# Designing a nanobody against the strand and helix face of TusB

A lone phenylalanine, the only aromatic residue at the site, sat on a strand of the target, protein TusB from Gammaproteobacteria. Around it lay a second strand, a short helix and several loops. All structures and outcomes described here were model predictions, and experiments might show something different.

Target sequence: MLHIIKTVSALEDAMPLCSEQDDILLIEDAVYAANSQHNAFSHLKNRSVFVLESDAQARGIANRISPSLTIVNYSGFVELTAKQDKSLTWD

Starting nanobody (VHH), numbered sequentially along the chain: QVQLQESGGGLVQAGGSLRLSCTTSGFTVRNSDISWFRQAPGEEREFVGEINIIGTQTRYADSVKGRFTISRDNAKNTFYLQMNSLKTEDTAVYYCARDLLYGGRSTDEEYYGPWGQGTQVTVSS

At the start, the binder's CDR3 made backbone hydrogen bonds with target I71, and its Y102 lay between that phenylalanine, F50, and the helix. From CDR1, binder R30 formed a salt bridge with target D23. Each variant was made from the best design so far and compared with it.

## The hydrophobic patch beside target F50

The first variant combined N31S in CDR1 with L100R, L101Y and Y102L in CDR3. Binder N31 had contacted target S48 and F50, while L100 and L101 flanked target I71. Y102 had covered target F50, V72, G76, E79 and L80 and hydrogen bonded to K83.

Predicted binding was improved, and all four swaps were carried forward. L102 kept most of the patch and added a backbone hydrogen bond with target N73, while S31 bonded through its backbone to target T70. Fuller backbone pairing may have outweighed the lost bonds to target K83, S75 and E53, though no single swap could be credited.

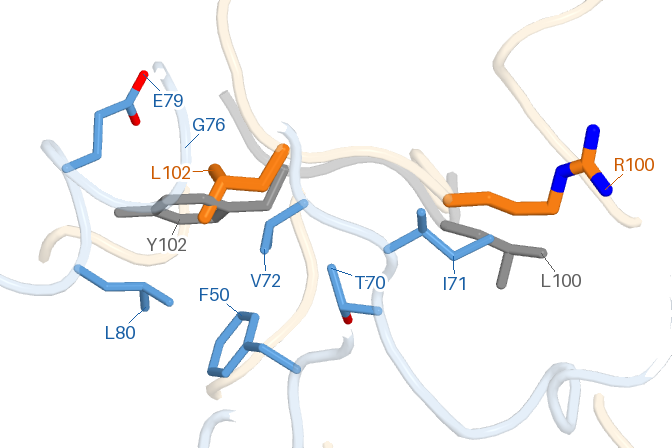
Binder swaps Y102L and L100R are shown near target F50, I71, V72 and L80, with old side chains gray, new ones orange and target residues blue. Only one of the repeated predictions is pictured each time, with dashes for its possible hydrogen bonds; a bond that most other predictions lack is treated as absent in the text.

Next came R30Q, I53Y, L102V and R105H. Binder R30 had held target D23 and the backbone of E20 and D22, I53 in CDR2 had shared target F50 with L102, and R105 had no lasting partner. Predicted binding was essentially unchanged, so the swaps were dropped. Q30 gave up the salt bridge, and the shorter V102 lay against target T70 and V72 with its backbone bonds intact. Binder Y53 and I54 leaned on target K83, which may have offset the losses.

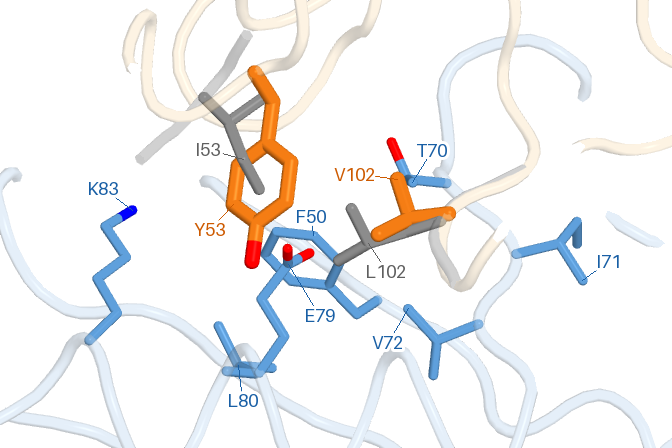
Binder swaps L102V and I53Y are shown with target F50, T70, V72 and K83.

Another variant carried F27L, R30K, R98W and L102K. Binder F27 had rested on target S68, and R98 had hydrogen bonded to target T70 and the backbone of P67 and L69. R30 and L102 had occupied the acidic loop and the hydrophobic patch, respectively. Computed binding went down, and the variant was set aside. It could not be placed reliably on TusB, so its contacts were unknown. Putting a charged lysine into the patch was one plausible cost, and removing the R98 bonds another.

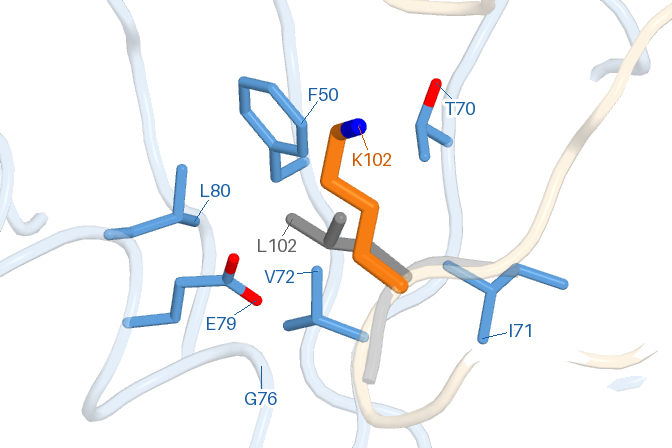
Binder swap L102K is shown among target F50, V72, G76 and L80.

## CDR1 and the target loops at R47 and P67

T28P was tried alone, replacing a binder threonine that lay against target R47 and hydrogen bonded to its backbone. The swap was predicted to be tolerated, without a gain, and was not kept. Proline, which cannot donate a hydrogen bond, only grazed R47. Elsewhere, binder Y111 met target I71 and binder V2 left target P67. The threonine's bond therefore seemed dispensable.

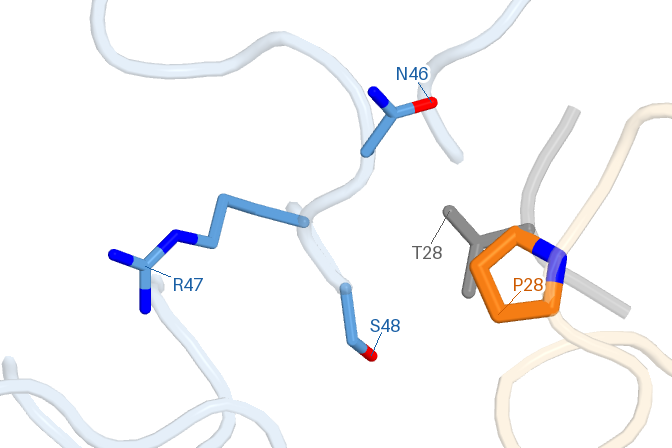
Binder swap T28P is shown beside target N46, R47 and S48.

G26A and T28N changed the same threonine along with a glycine that had brushed target S68. The variant scored level with the best design so far, which stayed in place. A26 found no stable contact, while N28 bonded to the backbone of target S68. Binder I54 and L102 picked up target K83 and E79, respectively, and V2 again left target P67. This edge of the interface appeared to accept different arrangements.

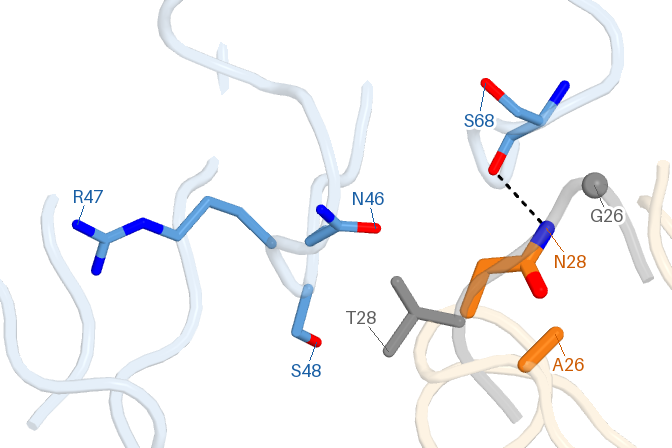
Binder swaps T28N and G26A are shown with target R47, S48 and S68.

T28P was then paired with G113D in CDR3. Binder T28 still had its bond to target R47, whereas G113 had no regular partner. The modelled interface improved, and both swaps were kept. P28 rested against R47, D113 skimmed target P67, and the hydrogen bond to the target L69 backbone passed from binder R98 to R100. R98 also lost target T70, and S31 lost target F50. Since proline alone had been neutral, the gain probably came from D113 or the pairing, perhaps through a shift in CDR3.

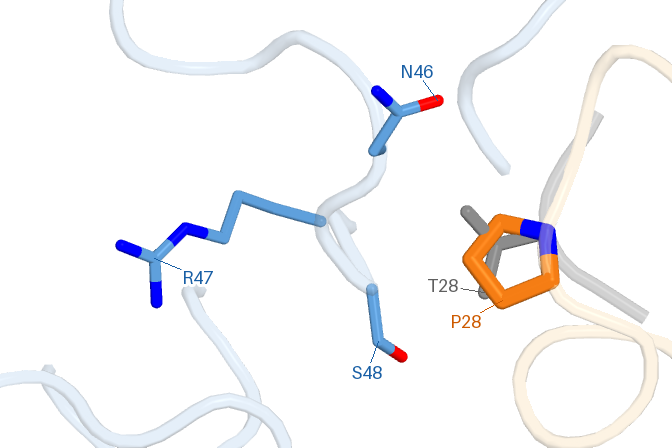
Binder swap T28P is shown next to target N46, R47 and S48.

## CDR3 along the target I71 strand

R30E, I54T, R100Y and G103L were made together. Binder R30 had paired with target D23, and I54 had touched target K83. R100 had bonded to the backbone of target S66, L69 and I71, and the G103 backbone to target N73. Predicted binding was sharply reduced, and nothing was retained. No dependable bound structure emerged. Glutamate may have been repelled by the acidic loop, and tyrosine could hardly have reproduced arginine's spread of hydrogen bonds.

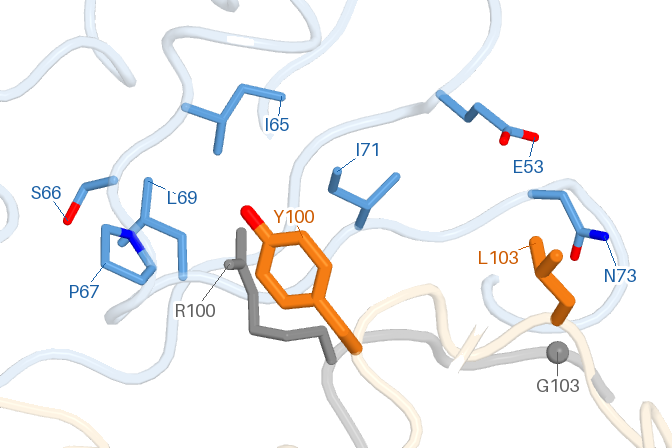
Binder swaps R100Y and G103L are shown with target S66, P67, L69, I71 and N73.

The following variant combined P28S, V29I, L102I and G103F. Binder P28 had lain on target R47, V29 had no persistent contact, and L102 had filled the patch while bonding, like G103, to target N73. It scored below the best design so far and was discarded.

S28 moved to target S48, I29 remained uninvolved, and F103 lay against target E53 and N73. I102 touched target T70 and V72 but no longer F50 or the helix, and the backbone bonds to N73 disappeared. The new contacts, including those of binder S31 with target F50 and T70, apparently did not repay these losses.

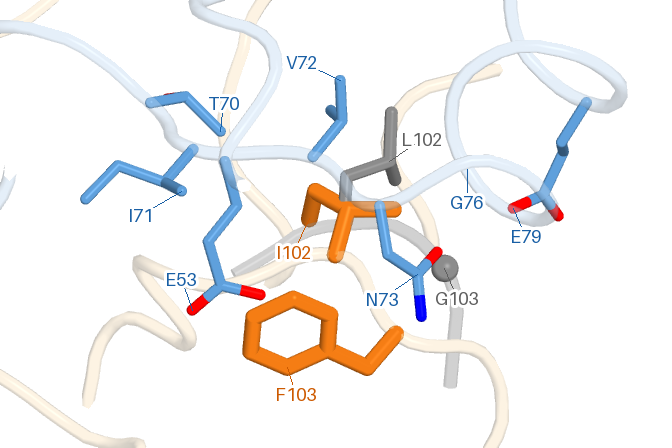
Binder swaps L102I and G103F are shown with target E53, T70, V72 and N73.

F27Y, R30K, R98D and L102R followed. Binder F27 had been in faint contact with target S68, R30 had held the acidic loop, R98 had bonded to the target P67 backbone, and L102 had sat beside target F50. The combination was predicted to be severely damaging and was dropped. Its placement was too uncertain to read contacts from. Arginine probably suited the patch poorly, and an aspartate side chain could not donate the bond that R98 had made.

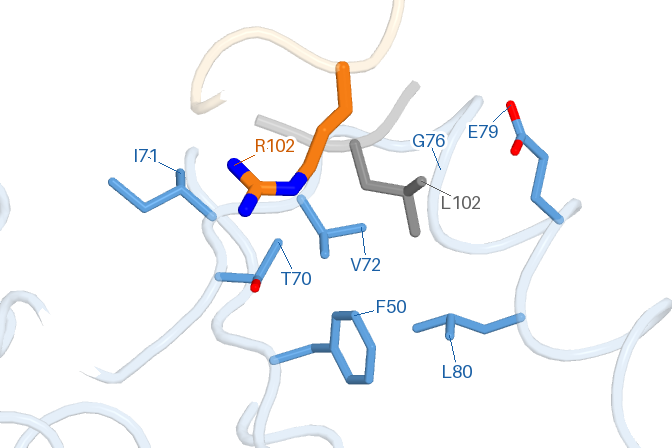
Binder swap L102R is shown near target F50, V72, E79 and L80, with the variant laid onto the earlier design's pose.

A variant confined to CDR3 carried R98L, R100K, Y101D and D113G. Both binder arginines had bonded to the target backbone around P67, which D113 lightly touched, and Y101 had covered target I71. Computed binding fell steeply, leaving the best design so far as it was. The model settled on no clear binding mode. Fewer donors for the loop, and a charge beside nonpolar I71, were possible causes.

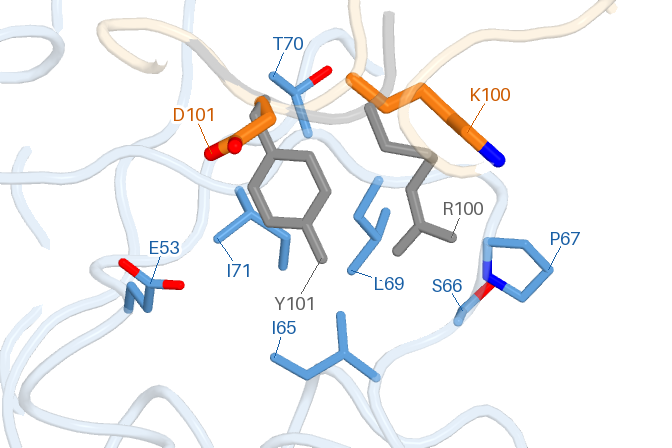
Binder swaps R100K and Y101D are shown with target S66, P67, L69 and I71.

The next set was P28L, I53H, R98H and R100A. Binder P28 had contacted target R47, I53 had spanned target F50 and K83, and the arginines had engaged the target's P67 loop. The modelled interface deteriorated badly, and the set was rejected. With no trustworthy complex to inspect, the cause stayed uncertain, although alanine plainly lacked the reach and donor groups of R100.

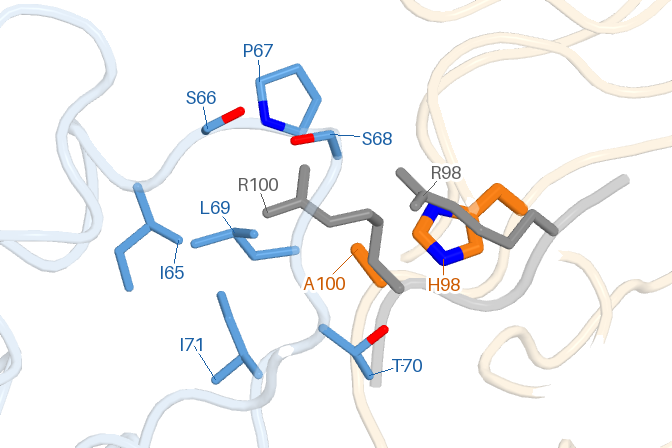
Binder swaps R100A and R98H are shown with target S66, P67, L69 and T70.

R100S, Y101G, L102F and G103S rewrote the whole binder segment that ran along target I71 and N73 and reached into the patch. This variant scored far below the best design so far and was not kept. Its position on TusB was unresolved. Serine and glycine may have stripped the cover from I71 and loosened the segment, while the effect of phenylalanine could not be separated out.

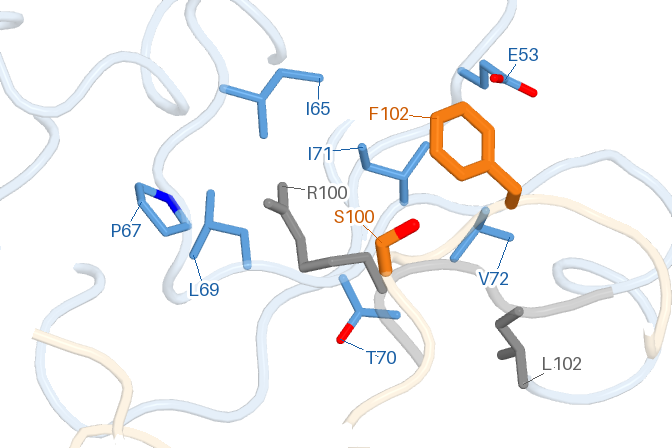
Binder swaps L102F and R100S are shown near target P67, T70, I71 and V72, with the variant superposed on the earlier design's pose.

## In and around the binder's contact loops

I34M changed a single CDR1 residue that had no sustained contact with TusB. Computed binding went up, and the swap was carried forward. Methionine made no sustained contact either, so the interface contacts did not explain the gain. An effect on the nanobody's own packing was possible.

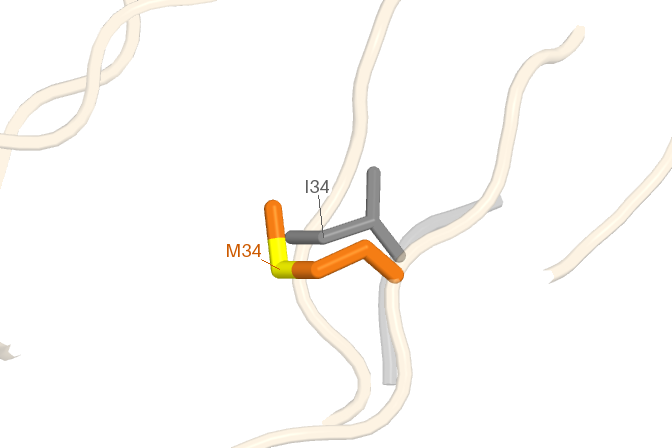
Binder swap I34M is shown alone, as no target residue was close enough to draw.

R30N, R100W, L102N and G103T were then combined. Binder R30 had gripped the acidic loop, and R100 had bonded to the backbone of target I65, S66, L69 and I71. L102 had occupied the patch, with G103 bonded to target N73. Predicted binding was greatly reduced, and the swaps were abandoned. No credible docking was found. Polar asparagine was likely a poor match for the patch, and tryptophan a poor substitute for arginine's flexible hydrogen bonding.

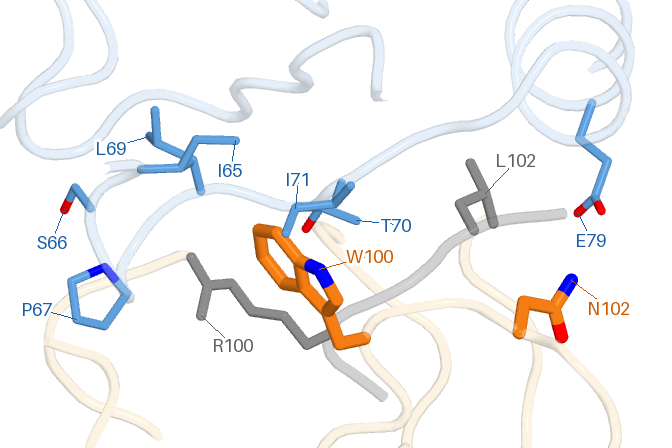
Binder swaps R100W and L102N are shown near target I65, P67, I71 and E79, with the variant overlaid on the earlier design's pose.

G103S, on its own, altered the binder glycine whose backbone bonded to target N73. The swap was predicted to be damaging, so glycine stayed. Serine made only glancing contact with target N73 and S75. Binder L102 lost its own backbone bond to N73, and I53 left target F50. Even a small side chain seemed to disturb the pairing, perhaps because the loop needed glycine's compactness or backbone freedom.

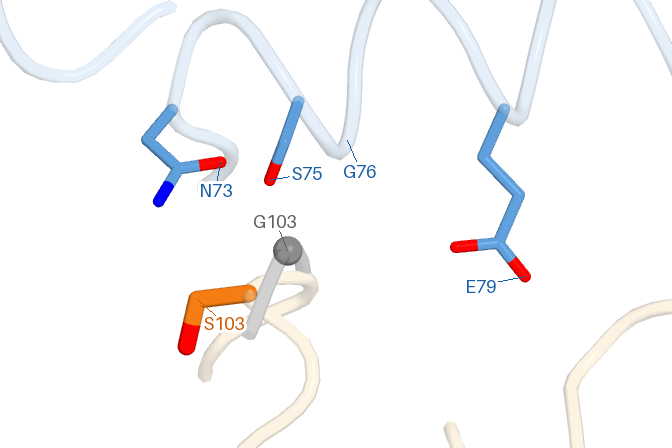
Binder swap G103S is shown with target N73, S75, G76 and E79.

S32A in CDR1 was combined with D99G, G104A and T107Y in CDR3. Binder S32 had hydrogen bonded to target T70, and the other three had no consistent partners. The set was predicted to be advantageous and was kept. A32 and G99 just reached target T70, A104 just reached target N73, and Y107 formed no lasting contact. Such light contacts did not account for the gain, which may have reflected loop shape.

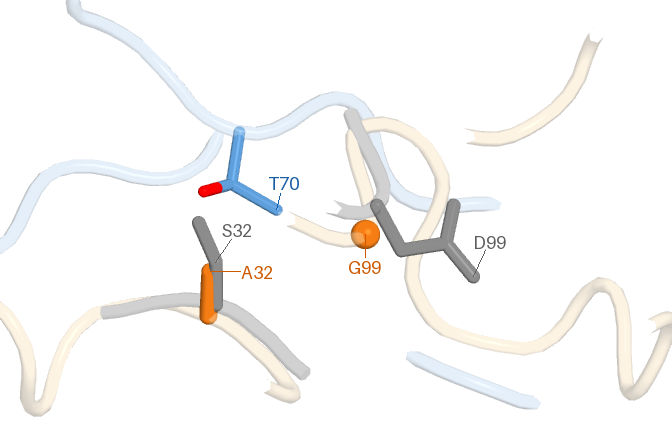
Binder swaps S32A and D99G are shown beside target T70.

## The whole interface

That last variant was the best overall, with a confidently modelled interface and predicted binding far above the start. It carried T28P, N31S, S32A, I34M, D99G, L100R, L101Y, Y102L, G104A, T107Y and G113D.

Final sequence: QVQLQESGGGLVQAGGSLRLSCTTSGFPVRSADMSWFRQAPGEEREFVGEINIIGTQTRYADSVKGRFTISRDNAKNTFYLQMNSLKTEDTAVYYCARGRYLGARSYDEEYYDPWGQGTQVTVSS

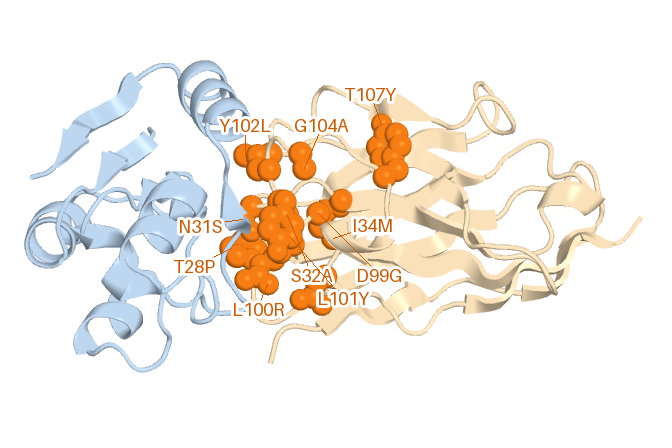
The whole final complex is shown with the target pale blue, the binder pale orange and side chains that differ from the start as orange spheres.

The predictions favored a binder whose positions 100 to 103 paired through their backbone with target I71 and N73. The preferred segment had arginine at 100 to bond with the target's S66 to L69 loop, tyrosine at 101 to cover I71, leucine at 102 to fill the F50, V72, G76 and L80 patch, and glycine at 103. Of these, only the glycine was tested alone.

Around that core, binder R98 bonded to target P67, I53 and I54 rested on target K83, and R30 and R105 formed salt bridges with target D23 and E79, respectively. Binder position 28 was permissive, and glutamine at 30 with valine at 102 was tolerated in one combination. Methionine was favored at 34, away from direct contact.

The predictions argued against adding a side chain at binder position 103. With less certainty, because the swaps came in groups, they also argued against charged or strongly polar residues at 102, acids at 30 or 101, and replacing the arginines at 98 and 100.